# Side-chain edits at the interface between a nanobody and a bacterial NFACT domain

The target is a bacterial NFACT RNA-binding domain-containing protein, possibly a single domain of it: MMPEVFEYVLPGDWIVLAGKTDADNDRLSLKIAKSDDWWFHVRGMPGSHVILRAKKGVEPDRETLKRAAAIAAYHSKARNGGVVAVSCTQARYVSKPPGAKPGTVSIRKEIVLKVHPGIEER

The starting binder is a nanobody (VHH) of 115 residues: EVQLVESGGGLVQAGESLRLSCAASGSISSAIILGWYRQPPGKQREGVAAIFTGDTLYYAESVKGRFAISKANAKNTVYLQMNSLRPEDTAVYYCKVSRSGVSYWGQGTQVTVSS

Backbone model:
Amino acid sequence: MMPEVFEYVLPGDWIVLAGKTDADNDRLSLKIAKSDDWWFHVRGMPGSHVILRAKKGVEPDRETLKRAAAIAAYHSKARNGGVVAVSCTQARYVSKPPGAKPGTVSIRKEIVLKVHPGIEER
Amino acid sequence: EVQLVESGGGLVQAGESLRLSCAASGSISSAIILGWYRQPPGKQREGVAAIFTGDTLYYAESVKGRFAISKANAKNTVYLQMNSLRPEDTAVYYCKVSRSGVSYWGQGTQVTVSS
């Protein structure tokens, strides 16, 4: 089934995709994401998997990473809350454990970004 | 606003090939998702193939290995090469372009595969 995603464009023409369902999250994280893409998910609660598309030869700055993390917080149970901890890694470090439910993945080399939920650019 | 016009549909026999084209009225280089969908007779529209930004391809299991999606940015055109066609591929095929959260759809082109 074709994955359904939310789409965002950040300053510098960075593209962010967010999964709509648990099945969409799996497809996005495991099939659509490329190895160097950045992956985001709120820590310790339900939420979308979020991908920031990598650009060849260009690293996203911290503000770009925080904006993508804010989108992940927006598409989570914590949408209307304060500061949220968001896991960030590259897609190559995201894997599906045998027998895991849809939307459940294992990650390595996590960094944590603390952000307010939001989808606006300021 | 982007207008999309599909072409290349028609009546073919099982096992034959068709190539669909989707001409866009504007640039497709900024599209986040380019896709082909189809609506079989009496059924809901279903996704067939897509190009995601970063050139990641997706195919429905029913067409994997037989269909190939591609694009030509210079021509603002998306293609669907359909090989080894089967009667169950009979449908109206729609082109979709998505950018900045807005989706644009073509009018559709009929593909009919006879046995």

The site spans the target's N-terminal M1, M2 and P3, strand residues including E7 and I15, a helix bearing K31 and I32, and the loop residues K34 and R53. The nanobody initially meets it mainly through CDR2, with further contacts from CDR1, CDR3 and framework residue Y37. Numbering is sequential along each chain and follows no antibody scheme.

All structures and binding effects described here are computed, not measured. Each design edits the template, the best binder up to that point, and is compared with it.

## 1. G54→Y

Binder G54, in CDR2, makes a backbone hydrogen bond to target K34. In the G54→Y variant, predicted recognition of the target is poorer than in the template. The tyrosine rests against target R53, but the bond to K34 disappears, as does that from binder T56 to the backbone of target I32. The ring may disturb the loop without offering enough in return, and the edit is dropped.

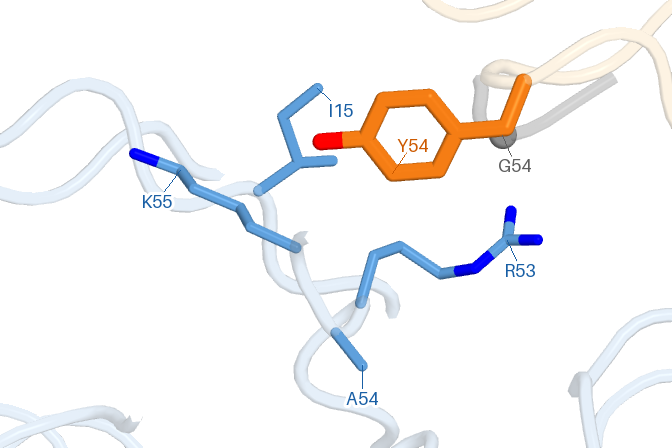
G54→Y near target I15, R53, A54 and K55, with the old side chain gray, the new one orange and target residues blue. Here and below, any dashes link polar atoms that lie close in one sampled model; the discussion ignores those that don't recur across predictions.

## 2. I33→R and R99→K

Binder I33, in CDR1, lies against target E7, which R99 in CDR3 only grazes. These edits yield a much looser predicted binder, and neither is kept. The variant cannot be placed reliably on the target. Arginine might seem a natural partner for E7, but it may be too long and polar to replace a compact isoleucine; its effect cannot be separated from that of K99.

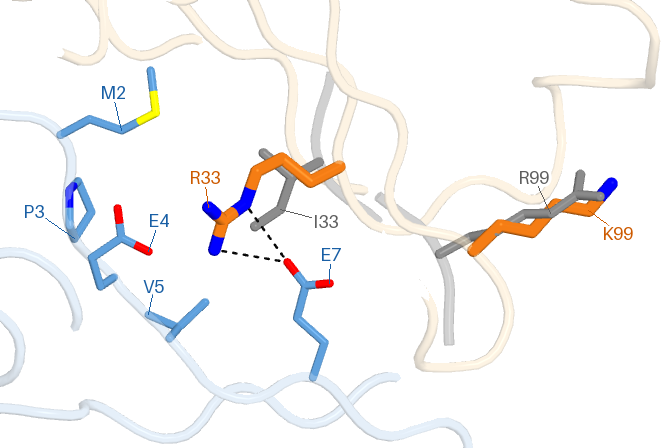
I33→R and R99→K, shown with target M2, P3, E4, V5 and E7.

## 3. T53→N and T56→V

In CDR2, T53 contacts target I15 and forms a backbone hydrogen bond with target R53. T56 touches target I32 and hydrogen-bonds to both its backbone and target R53. With both edits, modelled recognition is far poorer, so the template stands.

The binder shifts: N53 only brushes target R53, V56 has no stable partner, and binder I32 leaves target E7 and I15. Binder F52 trades target P3 for I15 and L17, while binder D55 pairs with target K34. Valine resembles threonine without its hydroxyl, whose loss plausibly contributes.

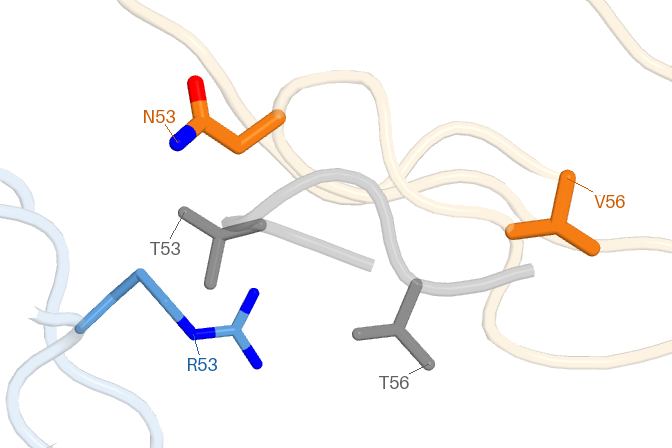
T53→N and T56→V near target R53, with the old binder superposed on the new pose.

## 4. T56→D

This edit alone replaces the threonine that links target I32 and R53. Against the template, predicted binding is at a large disadvantage, and T56 stays. No dependable arrangement of the complex emerges. Although target K31, K34 and R53 are basic, a carboxylate cannot donate a hydrogen bond as a hydroxyl does, and may be costly to bury beside target I32.

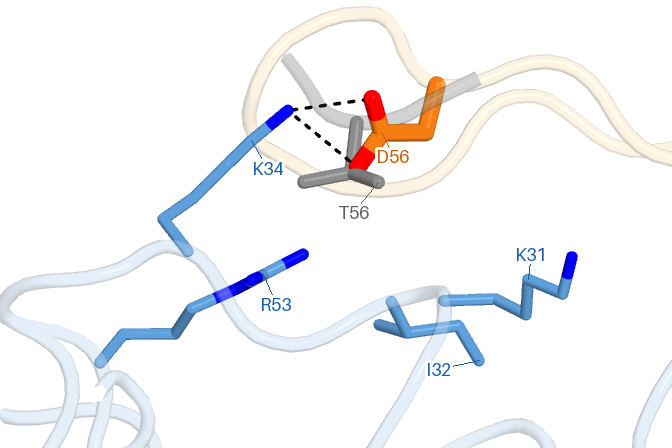
T56→D beside target K31, I32, K34 and R53.

## 5. F52→V and G101→F

Binder F52, in CDR2, sits against target P3 and I32, while G101 in CDR3 scarcely reaches target E7. In this variant, computed recognition is much poorer than in the template, and both edits are discarded.

V52 retains target I32 but loses P3, and F101 finds target Y8 and E121. Several CDR2 hydrogen bonds to the target are lost, although binder D55 gains salt bridges with target K34 and R53. Valine may be too small to fill the ring's space, though F101 could share responsibility.

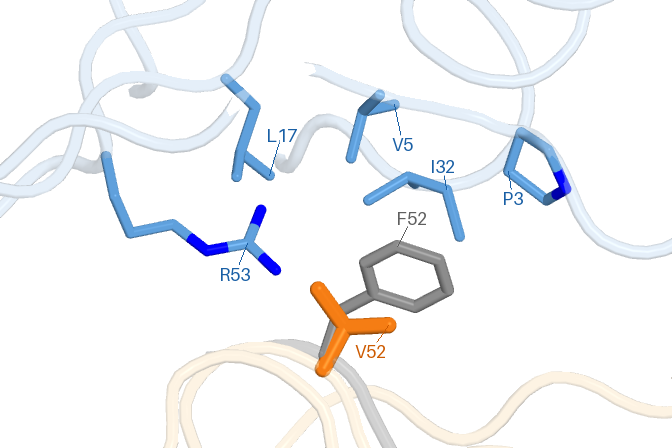
F52→V among target P3, V5, L17, I32 and R53.

## 6. F52→L and R99→S

Leucine replaces the ring that contacts target P3 and I32, and serine replaces the arginine at the edge of target E7. Applied to this binder, the pair yields far weaker predicted binding and is not retained. The complex is too uncertain to assign contacts. Leucine is hydrophobic but lacks a flat aromatic face, which may matter against a proline.

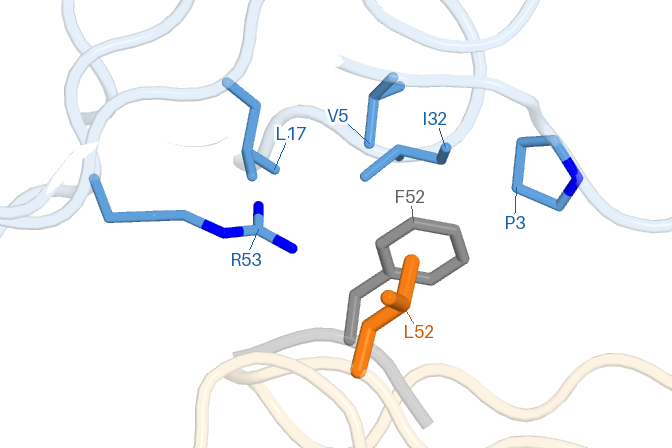
F52→L with target P3, V5, L17, I32 and R53.

## 7. F52→L and S100→P

The same replacement of F52 accompanies a proline at CDR3 residue S100, which lightly touches target E7 and V9. Modelled recognition is much poorer, leaving the template unchanged. Again the binder has no reliable placement. The shared F52→L edit is the simplest suspect, although it is never tested alone and proline could distort CDR3.

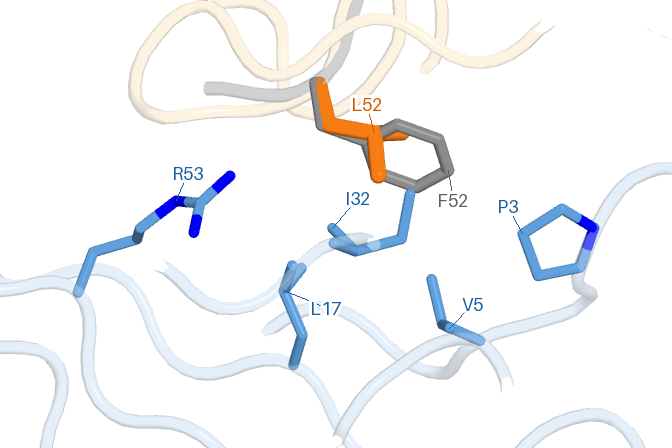
F52→L near target P3, V5, L17, I32 and R53, with the variant superposed on the earlier design's pose.

## 8. Y58→E

Binder Y58, in CDR2, covers target M1, M2 and P3 and hydrogen-bonds to the backbone of both methionines. In the predicted comparison of Y58→E with the template, the template wins by a wide margin. Glutamate touches target P3, K31 and I32 and forms a salt bridge with K31, but abandons the methionines. An exposed ion pair seems a poor substitute for nonpolar contact with the N-terminus.

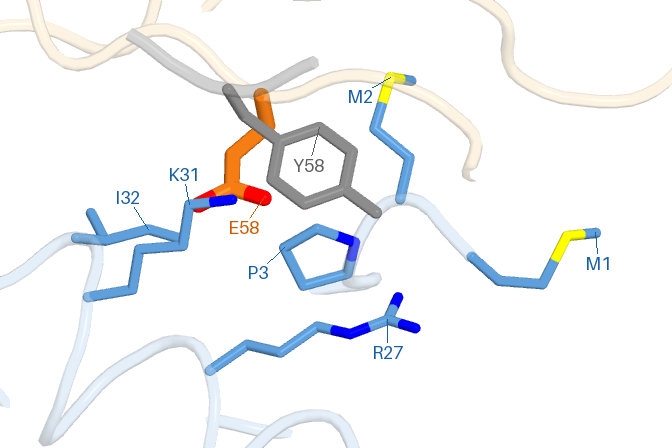
Y58→E with target M1, M2, P3, R27, K31 and I32.

## 9. R99→N

Binder R99 makes only glancing contact with target E7. In the R99→N variant, predicted recognition is improved, and this design becomes the template. Asparagine touches E7 just as lightly, so the contacts do not explain the gain.

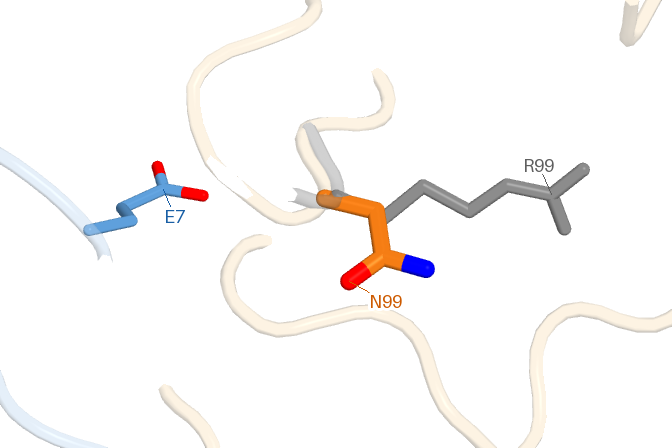
R99→N beside target E7.

## 10. T53→F and S103→T

Binder T53 touches target I15 and makes a backbone hydrogen bond to target R53; S103, in CDR3, has no persistent contact. Together, the edits yield a tighter predicted binder, and both are carried forward.

F53 nestles among target I15, L17, I32, I51 and R53, while T103 stays clear of the target. Binder D55 gains salt bridges with target K34 and R53, and binder F52 reaches target M2. Hydrogen bonds are lost from binder G54 to target K34, and from T56 and Y58 to the backbones of target I32 and M2, respectively. Filling a hydrophobic pocket probably outweighs these losses, though T103 may also contribute.

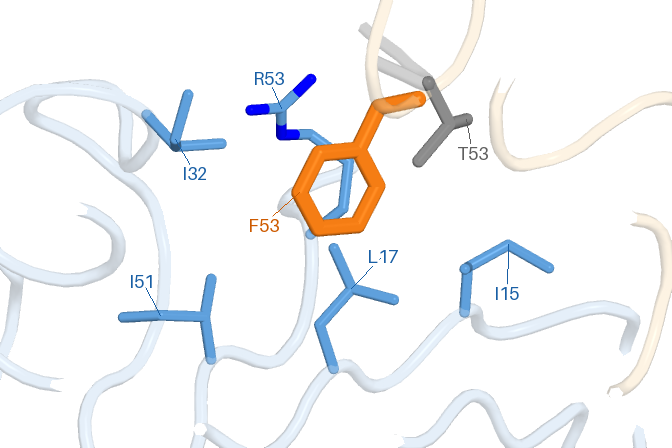
T53→F among target I15, L17, I32, I51 and R53.

## 11. F53→H and Y58→H

Binder F53 occupies the hydrophobic pocket. Y58 now contacts target M2, P3, R27, K31 and I32 and hydrogen-bonds to the M1 backbone. With histidine at both positions, computed recognition is far poorer, and neither edit survives.

H53 loses target L17, I32 and I51, and H58 loses target R27 and K31. The earlier hydrogen bonds of binder G54 and T56 return, but the D55 salt bridges vanish. The smaller, more polar rings probably cover these surfaces less well.

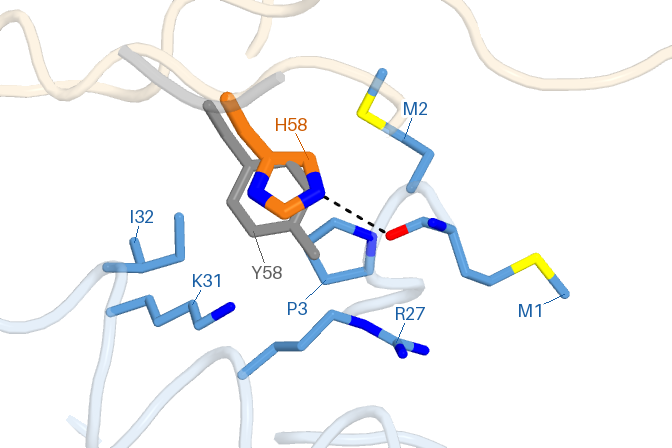
Y58→H with target M1, M2, P3, R27, K31 and I32.

## 12. T56→S

In this template, T56 touches target I32 and hydrogen-bonds to target R53. For predicted binding, T56→S and the template are roughly tied, and threonine is retained. Serine preserves both contacts and adds a hydrogen bond to the backbone of target I32. The hydroxyl appears to matter, while the methyl group seems dispensable.

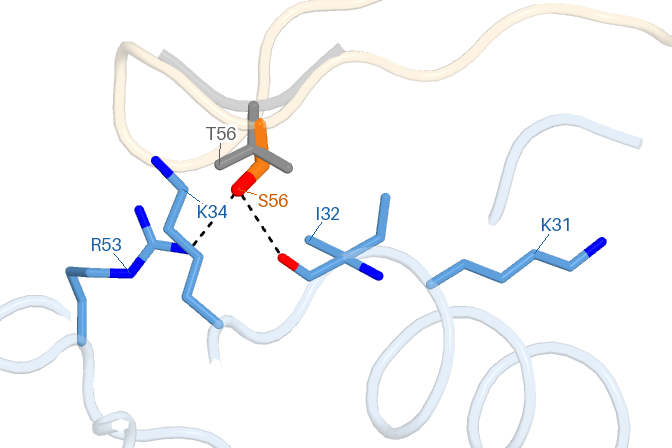
T56→S beside target K31, I32, K34 and R53.

## 13. T56→Y

Tyrosine replaces the same threonine between target I32 and R53. In this variant, predicted recognition is much poorer than in the template, which remains in place.

Y56 contacts target K31 and I32 but loses the bond to R53. Binder Y58 regains its bond to target M2, yet loses target I32; binder F53 loses target I51, and S100 its backbone bond to target E7. A hydroxyl evidently needs a short side chain here, and the ring may crowd its neighbors.

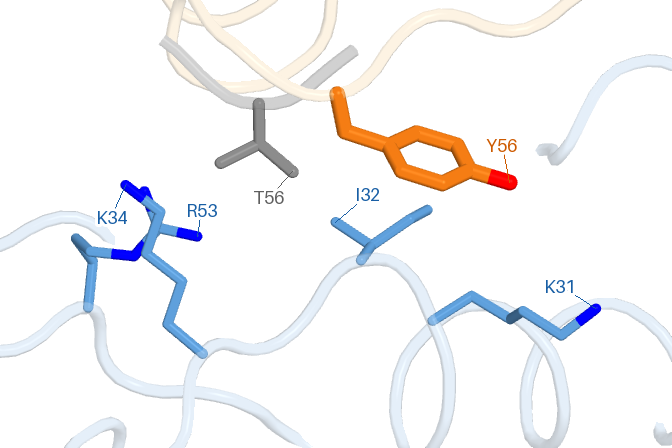
T56→Y beside target K31, I32, K34 and R53.

## 14. F53→Q

This edit alone replaces the ring enclosed by target I15, L17, I32, I51 and R53. It yields a far looser predicted binder and is set aside. Q53 keeps only target I15 and a backbone hydrogen bond to R53, much like the original threonine. Binder G54 and T56 recover their hydrogen bonds, and D55 loses its salt bridges. This isolates the value of F53 and suggests that the pocket needs nonpolar bulk.

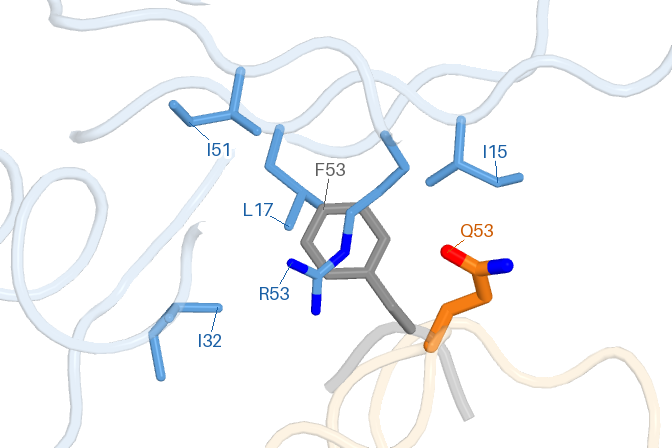
F53→Q among target I15, L17, I32, I51 and R53.

## 15. F53→L and T56→I

Aliphatic residues replace both the pocket phenylalanine and the threonine bonded to target R53. Modelled recognition is much poorer, and the template is kept. L53 reaches target I15, L17 and R53 but misses I32 and I51. I56 touches target I32 and K34 without bonding to R53, and binder Y58 loses target I32. An underfilled pocket and a missing hydroxyl could each be responsible.

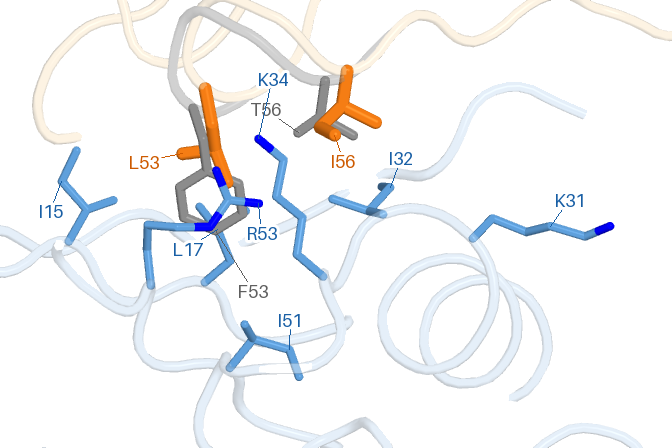
F53→L and T56→I with target I15, L17, K31, I32, K34, I51 and R53.

## 16. Y58→W and S98→K

Binder Y58 spans the target's N-terminus and helix, and S98 in CDR3 hydrogen-bonds to target E7. Predicted binding strongly favors the template over this pair, which is dropped.

W58 contacts target M1, M2, P3 and I32 but lacks the hydrogen bond to M1. K98 forms a salt bridge with target E7 and bonds to the backbone of target V5, yet approaches the like charge of target K20. Binder S100 also loses its bond to E7. Repulsion or the bulkier ring may explain the decline.

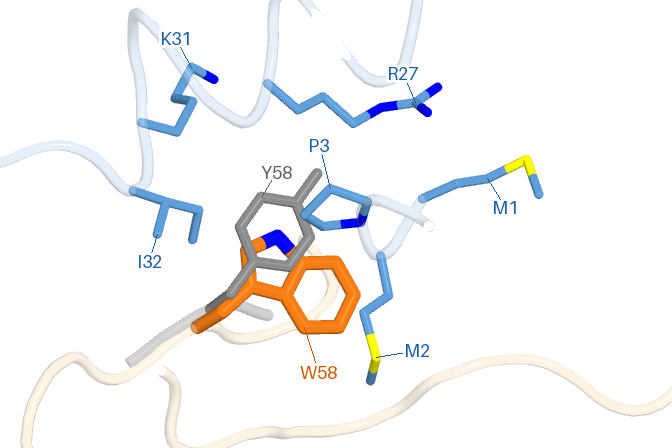
Y58→W with target M1, M2, P3, R27, K31 and I32.

## 17. F52→Y and Y58→I

Binder F52 contacts target M2, P3 and I32, alongside Y58 with its bond to the M1 backbone. In this variant, predicted recognition is about equal to that of the template, which is not replaced.

Y52 keeps target P3 and I32 and adds a hydrogen bond to the P3 backbone, while I58 touches target M2, K31 and I32. Position 58 therefore need not be aromatic in this context, although a gain from Y52 could mask a loss from I58.

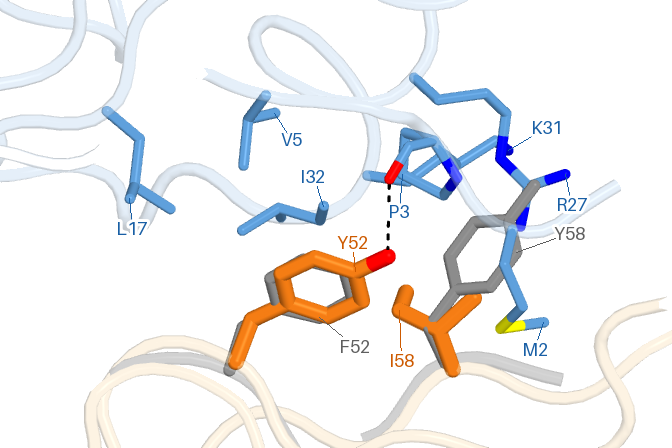
F52→Y and Y58→I with target M2, P3, V5, L17, R27, K31 and I32.

## 18. S29→R and G101→R

Binder S29, in CDR1, has no lasting contact with the target, whereas G101 now forms a backbone hydrogen bond to target E7. The two edits yield a tighter predicted binder, which becomes the template.

Neither arginine engages the target steadily. Instead, the backbone bond to E7 passes from binder S100 to N99, and S100 settles against target Y8. A rearranged CDR3 or longer-range attraction to acidic target residues may help, but neither edit can be credited alone.

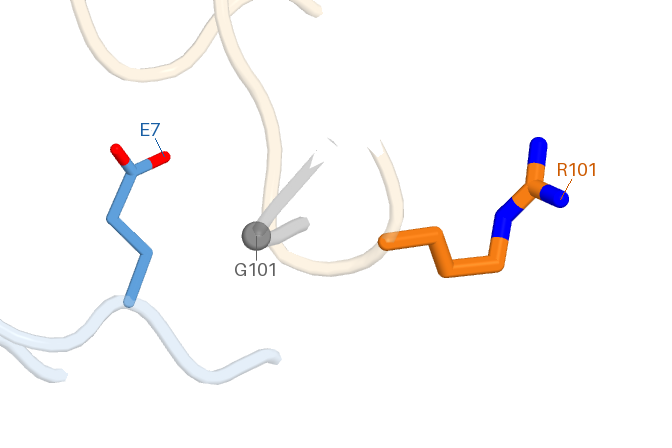
G101→R near target E7.

## The resulting binder and the preferences of the site

Design 18 is the best overall. It carries S29→R, T53→F, R99→N, G101→R and S103→T, and is predicted to bind far better than the starting nanobody, with a confidently modelled interface.

Its sequence is: EVQLVESGGGLVQAGESLRLSCAASGSIRSAIILGWYRQPPGKQREGVAAIFFGDTLYYAESVKGRFAISKANAKNTVYLQMNSLRPEDTAVYYCKVSNSRVTYWGQGTQVTVSS

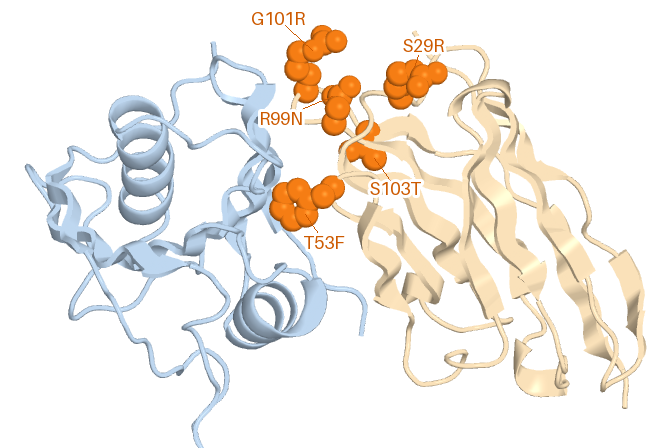
The whole final complex, with the target pale blue, the binder pale orange and side chains that differ from the start as orange spheres.

The predictions favor an interface centered on CDR2. Binder position 53 is best served by phenylalanine, filling the pocket of target I15, L17, I32, I51 and R53, with binder D55 pairing with target K34 and R53. Position 52 appears to need an aromatic ring against target P3 and I32, and position 56 a small hydroxyl residue, threonine or serine, bonded to target R53. Position 58 favors nonpolar contact with the target's N-terminus and helix, from tyrosine or, alongside Y52, isoleucine.

Around this core, binder Y37 and A50 meet target M2, and binder I32 and I33 lie against target E7. In CDR3, the favored arrangement uses small neutral residues: S98 and the N99 backbone bond to target E7, while S100 touches target Y8 and bonds to E121.

The predictions disfavor polar residues at 53, tyrosine at 54, a charged or bulky residue at 56, and glutamate at 58. Aliphatic replacements at 52, 53 and 56 also fare poorly, though only in paired edits. A new salt bridge is not enough to offset lost hydrophobic contact in these models, and should not be pursued at its expense.